User: I have a small helical protein binder and want to learn what improves it against NAD kinase, the enzyme that makes NADP from NAD.
The target, from a spirochaete and possibly only one domain of the enzyme: MSESKSTLIFANLNKDDAGHAAQIVQAELEQKGWHAEILAFRGSISEYPDFDRYSLIISLGGDGTLLYAARFAGPRGIPILPINLGTLGFIAANKMDTWAFTFEHWQNGDLEPSKRLMLQSCAYRGKNILHKGIALNDIVVSSESGARMIRMCLSINRECFGYYRADGLIVSTPTGSTAYNLAAGGPALHPEISALIINPICPFTLASRPLVIPASNYIDIEIDETKKAGALLIADGHIVANLEKGDIVQIREYERSAFLVVPSGNAFFSALRTKLGWSGDNDA
The starting binder, 88 residues long: RFRLFQLFARLYLKMFRLQHRAKNKEDLKESFKEAFKEFKKEFKKEKKEDGDDDDDDFEDIFELIKDMFEDIVDLDFGDGDFDFFDFD

Co-folded model of the target and the binder:
């Protein structure tokens, strides 16, 4: 762990009161002997700091701000303490009135960060690289037009598993299992499980079920058929490439994990009960 | 039930496309409003064909989708901008 005691606060000003909250958090960190800088932005960062200067990143917003911060923190092994300014998310588990307690326990060595596996994706057209990037939640291959399906060849560990004719295909981490995967009818997966979910979006031929595979497996998706407009590659909700027939998307577990400073215990199961109503007889 | 999950999955994917094509924040909000209005009509149609009149499930699912999109686009939609729970 770095001994710099330096924090970068990611504050997405699209969230109400994020600027004010960032100043409060900054002042509290400085009272605790930490240097704290605020990186305020709307949507995306236009000017990148030297992230290597910081031993902690605070994401101030919601799960989307956390996903954005993980793109920079994950490759560098910098832990992220997420503070949610609205309704608690599945992974942004601290509030303005609780984050300092979590921070103190982490700083004192009484709390281990939650380790979250990440995906890497690389899209190829022949020898050309169309895209290379990482994701904390999911990688999605979809038709560009919602009215037309695409045909994909799915390979697992370089062996053809089969063909999918569908609106798309989700490859989700355990962290991402409660995001798009859940909306598409896939299972929730505990973050400690080292596995990936492959979930077809509206498959045409059969009612295919989501597939859960070891995180160490290699996933290749070849675009076999698409209409003239092509297909899309989506990483953590952002379109990162346009795909056409013959293109191949390689998806693998990324070599580094994200580390989240969140309250210990049953946070995952608590979020499931609260967000999904999993225990429906609480009123008894 | 399975068809309702297909409907949600298509809405989610449509929102990614709209986010990508939006010119600015106001254009994005208007596009989302239109997409949610269309989804509401399709959802009501599927509920009628299914014969299921469980408004609590619908409200829970809409709140989940609203939270997911707020998290994805990192926007506060505000309850007044979108009437997601009014099906009349």
């Amino acid at each position: 762990m770095s001994e710099s005691k330096s924090t970068l606060i990611f504050a997405n000003l699209n969230k109400d009161d994020a600027g004010h909250a960032a100043q409060i958090v900054q002042a509290e960190l400085e009272q605790k002997g930490w240097h704290a800088e605020i990186l305020a932005f709307r949507g995306s960062i236009s000017e990148y700091p030297d992230f290597d200067r910081y031993s902690l990143i605070i994401s101030l917003g919601g799960d989307g701000t956390l996903l954005y911060a993980a793109r920079f923190a994950g490759p560098r092994g910098i832990p992220i303490l997420p503070i949610n300014l609205g309704t608690l998310g599945f992974i942004a588990a601290n509030k303005m009135d609780t984050w300092a307690f979590t921070f103190e326990h982490w700083q004192n060595g009484d709390l281990e960060p939650s380790k979250r596996l990440m995906l890497q994706s690389c899209a190829y057209r022949g020898k050309n690289i169309l895209h290379k990037g990482i994701a904390l939640n999911d990688i999605v291959v979809s038709s560009e037009s919602g009215a037309r399906m695409i045909r994909m060849c799915l390979s697992i560990n370089r062996e053809c598993f089969g063909y999918y004719r569908a609106d798309g295909l989700i490859v989700s981490t355990p962290t991402g299992s409660t995001a798009y995967n859940l909306a598409a009818g896939g299972p929730a997966l505990h973050p400690e499980i080292s596995a990936l979910i492959i979930n077809p979006i509206c498959p045409f031929t059969l009612a295919s079920r989501p597939l859960v595979i070891p995180a160490s497996n290699y996933i290749d998706i070849e675009i076999d058929e698409t209409k003239k407009a092509g297909a899309l590659l989506i990483a953590d909700g952002h379109i990162v490439a346009n795909l056409e027939k013959g293109d191949i998307v390689q998806i693998r577990e990324y070599e580094r994990s994200a580390f989240l400073v969140v309250p210990s215990g049953n946070a995952f199961f608590s979020a499931l009960r609260t967000k999904l109503g999993w225990s429906g007889d609480n009123d008894a | 039930r399975f068809r309702l999950f297909q409907l949600f999955a298509r809405l989610y994917l449509k929102m990614f496309r709209l986010q990508h094509r939006a010119k600015n924040k106001e254009d994005l909000k208007e596009s989302f409003k239109e997409a949610f209005k269309e989804f509401k009509k399709e959802f009501k149609k599927e509920k009628k064909e299914d014969g299921d009149d469980d408004d609590d499930d619908f409200e829970d699912i809409f709140e989940l989708i609203k939270d997911m999109f707020e998290d994805i686009v990192d926007l506060d939609f505000g309850d007044g901008d979108f009437d997601f729970f009014d099906f009349d």
How does the starting design sit?

Expert: Everything here, structures and binding outcomes alike, is estimated by computation from predicted interfaces; none of it has been measured. In the model, the binder's first helix does most of the work. Its Leu13 packs on the target's Ser142 and Tyr180, Phe16 on Tyr180, Ile234 and Gly237, and Arg10 forms a salt bridge with Asp167. The third helix adds Met68 against Ala179 and Asp71 beside Gly64. This is the first working design.

User: Step 1 combines F5H and R21N, both on the first helix. Assess whether the pair damages binding to the target.

Expert: It doesn't; predicted binding is stable, and the working design stays as it was. Phe5 packs on the target's Gly185; His5 keeps that and adds a hydrogen bond to the backbone of Ala183. Arg21 has a salt bridge with Glu144, which Asn21 loses, having no charge. The gain and the loss may offset each other.

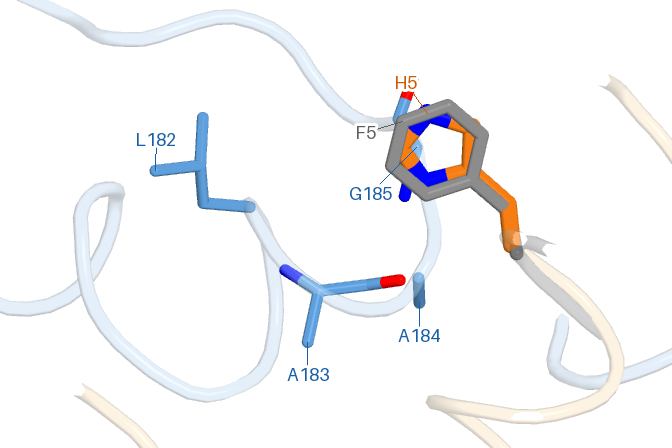
F5H in close-up, old side chain gray and new one orange, with the target's Leu182, Ala183, Ala184 and Gly185 in blue. Dashes in these pictures mark polar contacts in a single prediction; the text goes by what most predictions agree on, which may be fewer bonds.

User: Step 2 is L13F, mid-helix. Does the variant weaken or strengthen the association of the binder with the target?

Expert: Weakens it, by a large margin in the prediction, so Leu13 stays. Leu13 packs on Ser142 and Tyr180 of the target. The model gives no trustworthy placement for Phe13, so no contact explains the drop. The bulkier aromatic ring may simply suit this spot poorly.

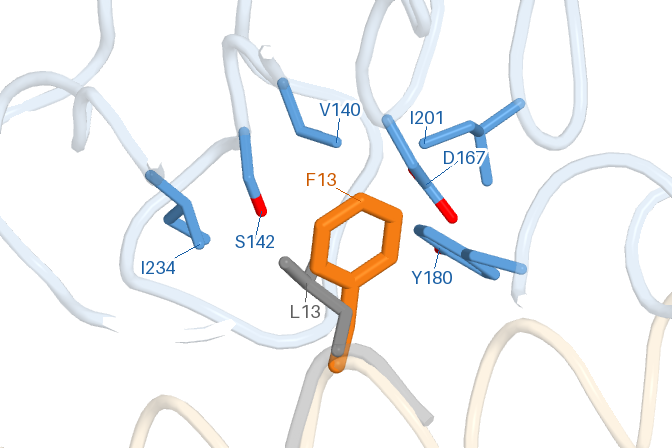
L13F in close-up, with the target's Val140, Ser142, Asp167, Tyr180, Ile201 and Ile234.

User: Step 3 is H20L, further along the same helix. Does it confer improved recognition of the target?

Expert: No, predicted recognition worsens, and His20 is kept. His20 packs on the target's Ile239. Leucine might be expected to suit a greasy neighbor, but its position isn't modelled with confidence, so the contacts leave the result unexplained.

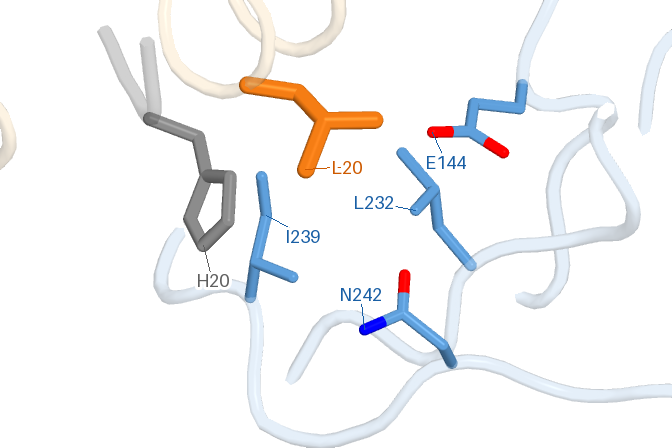
H20L in close-up, with the target's Glu144, Leu232, Ile239 and Asn242.

User: Step 4 moves to the third helix with M68F. Does it help or hurt?

Expert: Helps, according to the prediction, and the working design now carries Phe68. Met68 packs on the target's Ala179; Phe68 packs on Gly64, Leu67 and Gly237 instead. The whole pose shifts, and Asp67 loses its salt bridge with Lys275. A large aromatic side chain probably offers more surface for packing here.

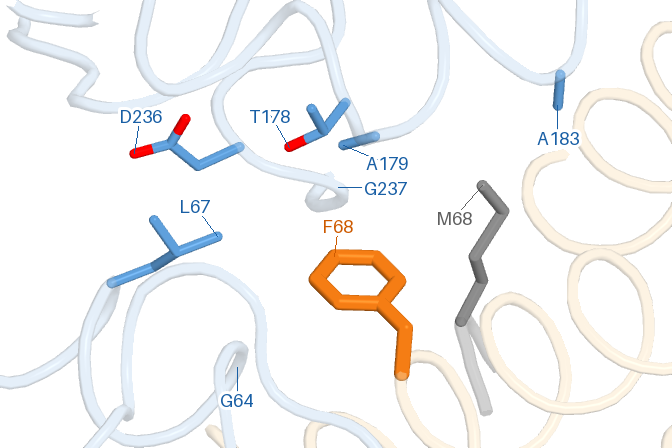
M68F in close-up, with the target's Gly64, Leu67, Thr178, Ala179, Ala183, Asp236 and Gly237.

User: Step 5 makes three swaps: F16A on the first helix, D71E on the third and L75V in the loop after it. Assess whether they damage binding to the target.

Expert: They do; predicted binding suffers, and none is carried forward. Phe16 packs on the target's Tyr180, Ile234 and Gly237, while Ala16 only grazes Gly237 and Ile239. Glu71 keeps most of Asp71's contacts around Gly62 to Thr65 but no longer bonds to Asn12. Val75 loses Leu75's packing on Phe41 and Tyr68. Lost side-chain bulk is a likely factor, though the trio can't be separated.

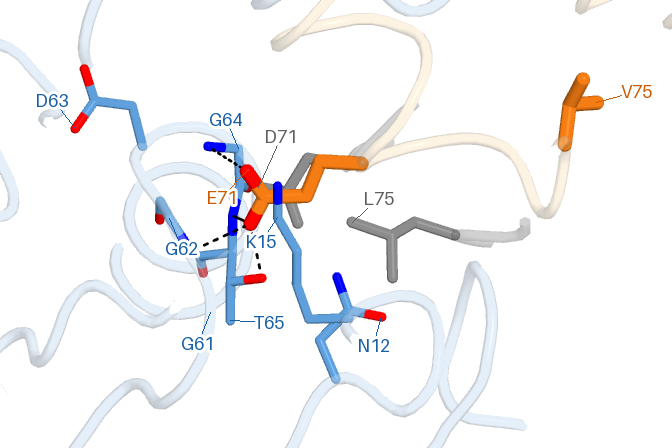
D71E and L75V in close-up, with the target's Asn12, Lys15, Gly61, Gly62, Asp63, Gly64 and Thr65.

User: Step 6 returns to position 16 with F16V, plus D60F on the third helix. Does the pair weaken or strengthen the association?

Expert: Strengthens it, in the prediction, and both swaps join the working design. Val16 gives up Tyr180 but keeps Ile234 and Gly237 and adds Ile239. Asp60 packs only on the target's Lys275; Phe60 reaches Phe90, Leu182, Lys275 and Leu276. Added hydrophobic contact may be the reason, but the two swaps came together and share the credit.

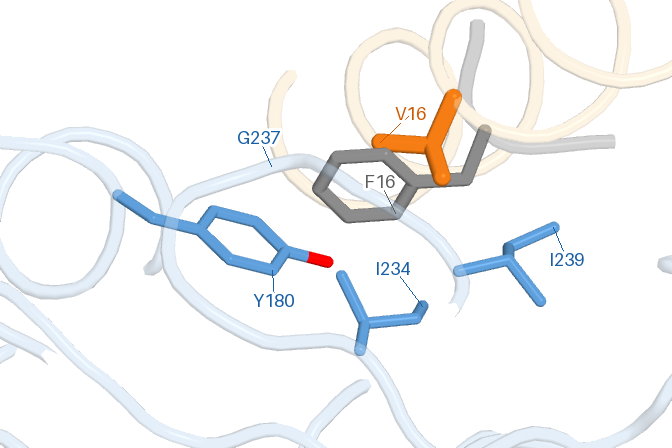
F16V in close-up, with the target's Tyr180, Ile234, Gly237 and Ile239.

User: Step 7 puts F2K, F8Q and L13R on the first helix. Do they confer improved recognition of the target?

Expert: No, recognition is predicted to worsen greatly, and the working design is unchanged. Leu13 now packs on Ser142, Tyr180 and Ile201. Arg13 swaps those for Gly146 and a salt bridge with Asp167. Lys2 merely grazes Leu206, and Gln8 stays on Ala183 with a new hydrogen bond to its backbone. Putting a charge where a greasy side chain packed is a plausible cause, even with the new salt bridge.

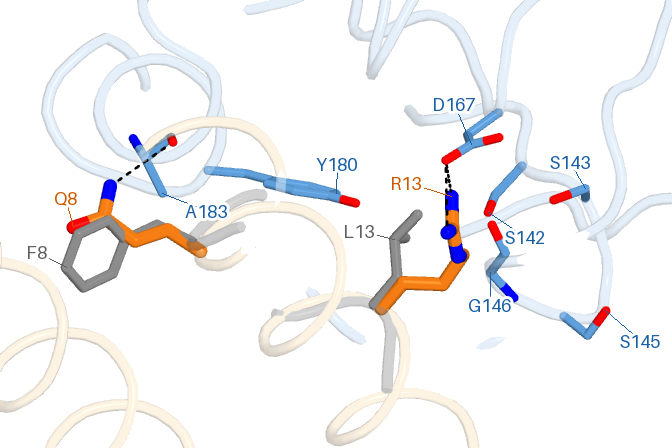
L13R and F8Q in close-up, with the target's Ser142, Ser143, Ser145, Gly146, Asp167, Tyr180 and Ala183.

User: Step 8 pairs F5S with R10N. Help or hurt?

Expert: Hurts, by the prediction, so Phe5 and Arg10 remain. Phe5 packs on the target's Ala184 and Gly185, which the small Ser5 hardly meets. Arg10 has a salt bridge with Asp167 and packs on Cys202; uncharged Asn10 keeps only faint contact with either. Both losses could matter, and this step doesn't separate them.

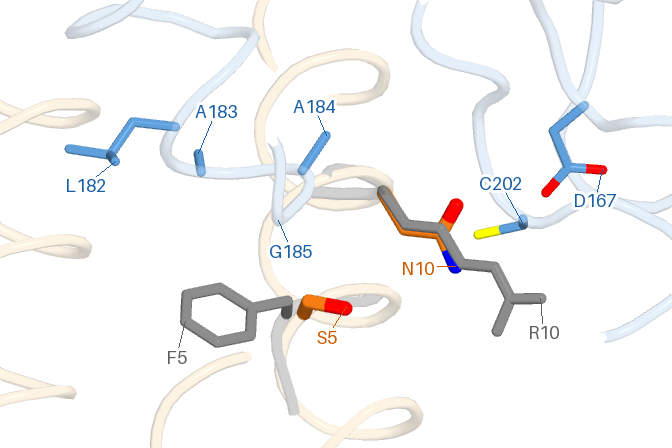
F5S and R10N in close-up, with the target's Asp167, Leu182, Ala183, Ala184, Gly185 and Cys202.

User: Step 9 tries F8Y and L13M on the first helix with D71S on the third. Assess whether this damages binding to the target.

Expert: It does; binding is predicted to suffer badly, and all three are dropped. Asp71 hydrogen-bonds to Thr65 and to the backbone of Gly62, Gly64 and Thr65. Ser71 has only slight contact there. Met13 still packs on Ser142 and Tyr180 but trades Ile201 for Ile234, and Tyr8 loosens its hold on Ala183. The loss of Asp71's charge and hydrogen bonds is the clearest change, though not a proven cause.

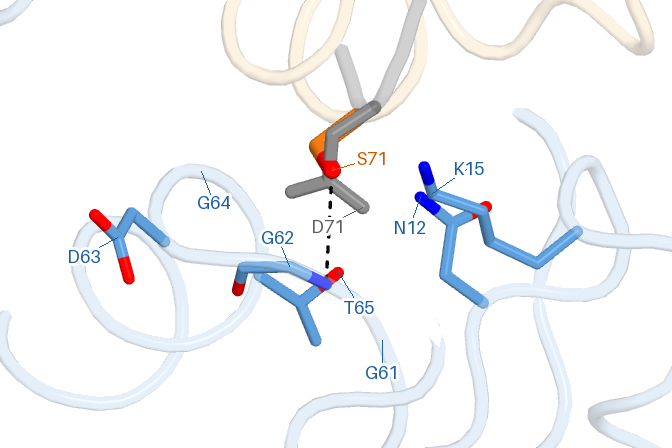
D71S in close-up, with the target's Asn12, Lys15, Gly61, Gly62, Asp63, Gly64 and Thr65.

User: Step 10 joins A9K and Q19M on the first helix to D74E in the final loop. Do they weaken or strengthen the association?

Expert: They weaken it, with a large predicted drop, and the working design stands. Lys9 actually gains contacts, with Pro200, Ile201 and Cys202, while its backbone still bonds to Tyr180. Met19 can't replace Gln19's hydrogen bond to His238, and Glu74 loses Asp74's salt bridge with Arg42. Those polar losses may contribute, but the contacts don't fully account for so large a fall.

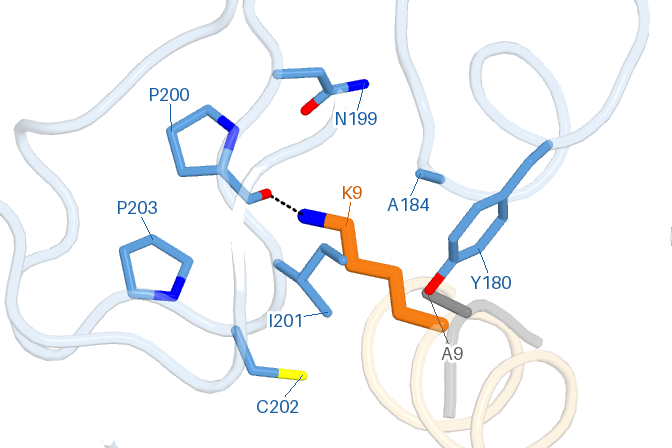
A9K in close-up, with the target's Tyr180, Ala184, Asn199, Pro200, Ile201, Cys202 and Pro203.

User: Step 11 is Y12F alone. Does it confer improved recognition of the target?

Expert: No, predicted recognition worsens, and Tyr12 stays. Both side chains pack on the target's Tyr180, so the swap removes just a hydroxyl. Nearby, Leu13 loses its packing on Tyr180 and Ile201, and Ile65 loses Ala183. The lost polar group may matter, but no direct contact of Tyr12 shows how.

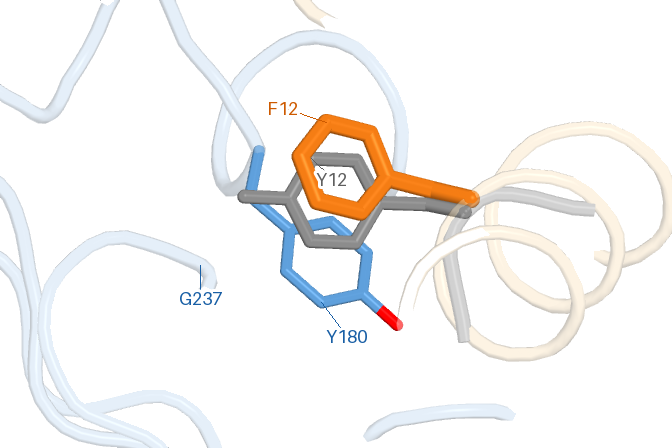
Y12F in close-up, with the target's Tyr180 and Gly237.

User: Step 12 combines Q6K and A9T on the first helix with F60N on the third. Help or hurt?

Expert: Hurts, in the prediction, and nothing is carried forward. Lys6 packs on Cys202 as Gln6 did. Thr9 keeps the backbone hydrogen bond to Tyr180 and adds packing on Ile201. Asn60 gains hydrogen bonds to the backbone of Lys275 and Leu276 but loses Phe60's packing on Phe90 and Leu182. Replacing a large aromatic with a small polar side chain is a reasonable suspect, not an isolated one.

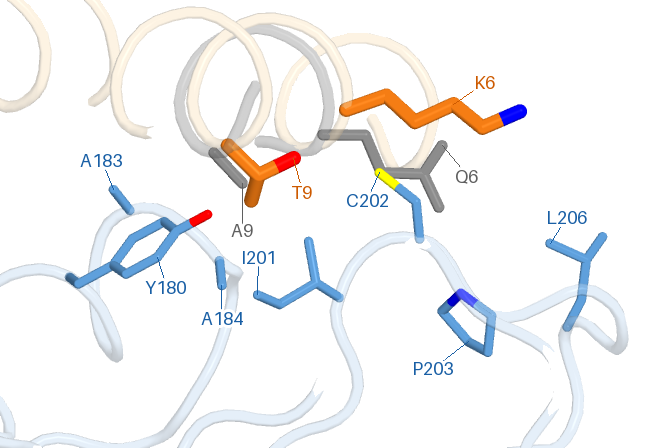
A9T and Q6K in close-up, with the target's Tyr180, Ala183, Ala184, Ile201, Cys202, Pro203 and Leu206.

User: Step 13 brings F2R near the start of the chain, with V73S and F77L near its end. Assess whether the trio damages binding to the target.

Expert: It doesn't; binding is predicted to improve, and all three enter the working design. Phe2 has no steady contact, whereas Arg2 packs on the target's Leu206 and hydrogen-bonds to its backbone, despite the like charge of Arg209 nearby. Ser73 loses a backbone hydrogen bond to Asn14, and position 77 touches nothing steadily either way. Arg2's new contacts are the likeliest source of the gain, though it wasn't tested alone.

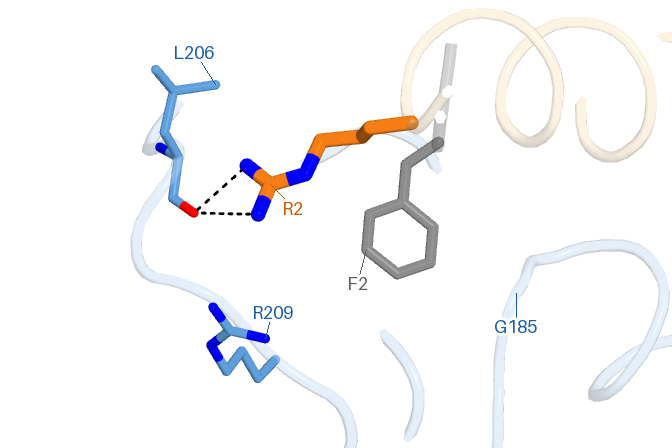
F2R in close-up, with the target's Gly185, Leu206 and Arg209.

User: Step 14 revisits F5H, now with D27E on the second helix. Does the pair weaken or strengthen the association?

Expert: Does neither, by the prediction, so the working design keeps Phe5 and Asp27. His5 still packs on Ala184 and Gly185 and gains hydrogen bonds to the backbone of Ala183 and Gly185. Gln19, however, loses its bond to His238. Position 27 has no steady contact before or after, and its charge is unchanged.

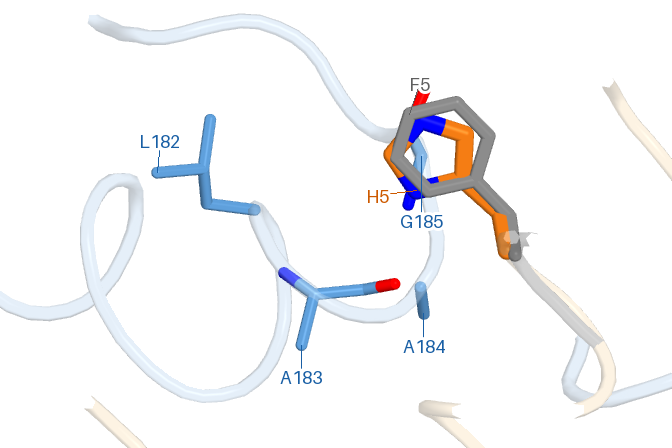
F5H in close-up, from the pair with D27E, with the target's Leu182, Ala183, Ala184 and Gly185.

User: Step 15 is F5H by itself. Does it confer improved recognition of the target?

Expert: No; predicted recognition is essentially unaffected, and Phe5 stays. The contacts change just as in the previous step: new hydrogen bonds at position 5, and Gln19's bond to His238 gone. Polar gains and losses may roughly balance.

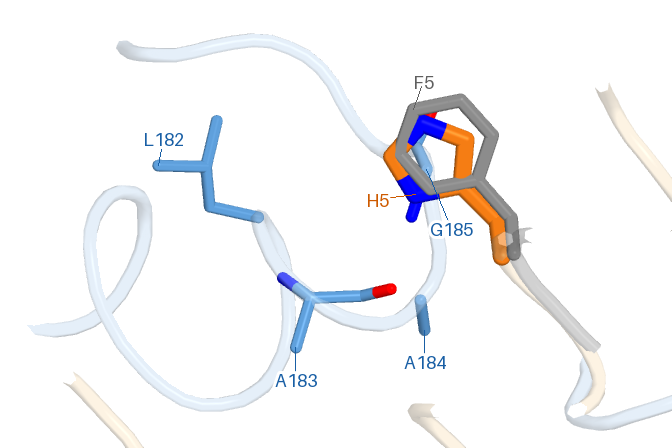
F5H alone in close-up, with the target's Leu182, Ala183, Ala184 and Gly185.

User: Step 16 takes D52V in a loop, I61L on the third helix and D74G in the final loop. Help or hurt?

Expert: Neither, as predicted, and the working design is unchanged. Position 52 has no steady contact in either form. Leu61 keeps Ala183 and adds Leu182. Asp74 packs on Asn14 and hydrogen-bonds to the backbone of Gly43; Gly74, lacking a side chain, just brushes Asn14. The gain at 61 may offset the loss at 74.

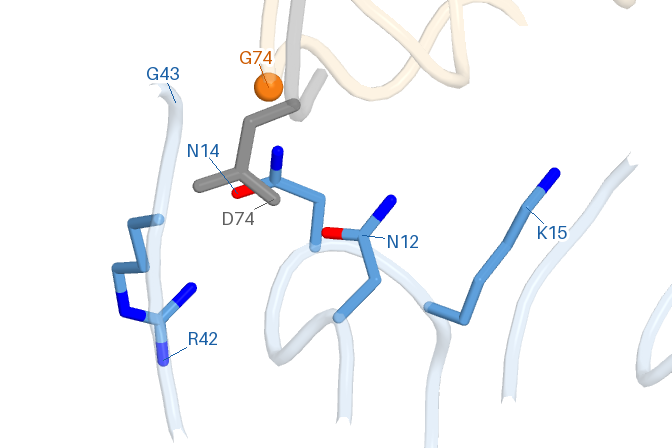
D74G in close-up, with the target's Asn12, Asn14, Lys15, Arg42 and Gly43.

User: Step 17 pairs F5H with D57F on the third helix. Assess whether it damages binding to the target.

Expert: It doesn't; predicted binding is stable, and neither swap is kept. His5 makes the same new backbone hydrogen bonds. Asp57 has no steady contact, while Phe57 packs on the target's Leu276. Ile65 loses Ala183, which may offset that added hydrophobic contact.

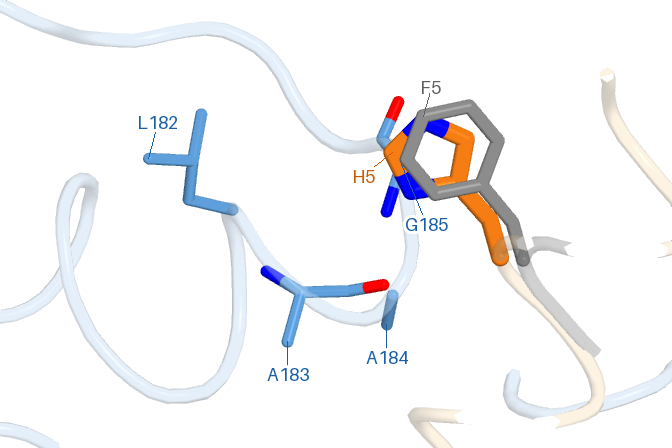
F5H in close-up, from the pair with D57F, with the target's Leu182, Ala183, Ala184 and Gly185.

User: Where does that leave the working design, and what does this target want from a binder?

Expert: The best design is the one from step 13, carrying F2R, F16V, D60F, M68F, V73S and F77L. It is predicted to bind far better than the start, though whether it really binds is unknown.
The final sequence: RRRLFQLFARLYLKMVRLQHRAKNKEDLKESFKEAFKEFKKEFKKEKKEDGDDDDDDFEFIFELIKDFFEDISDLDLGDGDFDFFDFD

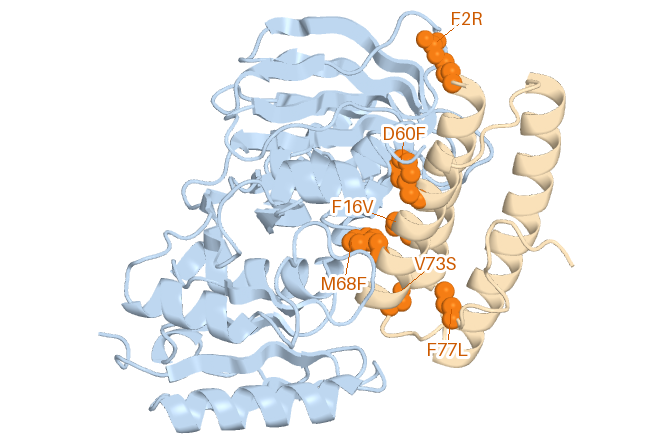
The whole final complex, target in pale blue and binder in pale orange, with side chains that differ from the start as orange spheres.

On the first helix, the predictions favor leucine at 13, facing Ser142, Tyr180 and Ile201. Phenylalanine alone fared far worse there, as did the groups containing arginine or methionine. They also favor Tyr12 and His20, each backed by a single swap. Arg10 seems worth keeping to pair with Asp167, and Gln19 to meet His238, though both were tested only in groups. Position 16 seems to want a mid-sized greasy side chain such as valine; alanine appeared in a losing group. Position 5 accepts phenylalanine or histidine about equally, while serine came with a loss.

On the third helix, Phe68 has the clearest support, because it was tested alone. Phe60 looks useful over Leu276, with the doubt that it always moved with other swaps. Asp71 suits the stretch from Gly62 to Thr65, and groups replacing it with glutamate or serine lost ground. At the chain's start, Arg2 is a promising partner for the backbone of Leu206.

What the predictions advise against is a charge or an aromatic ring at 13, and trimming side chains that already pack well. New contacts alone are no guarantee either: Lys9 and Arg13 both gained some, in groups that fell far behind.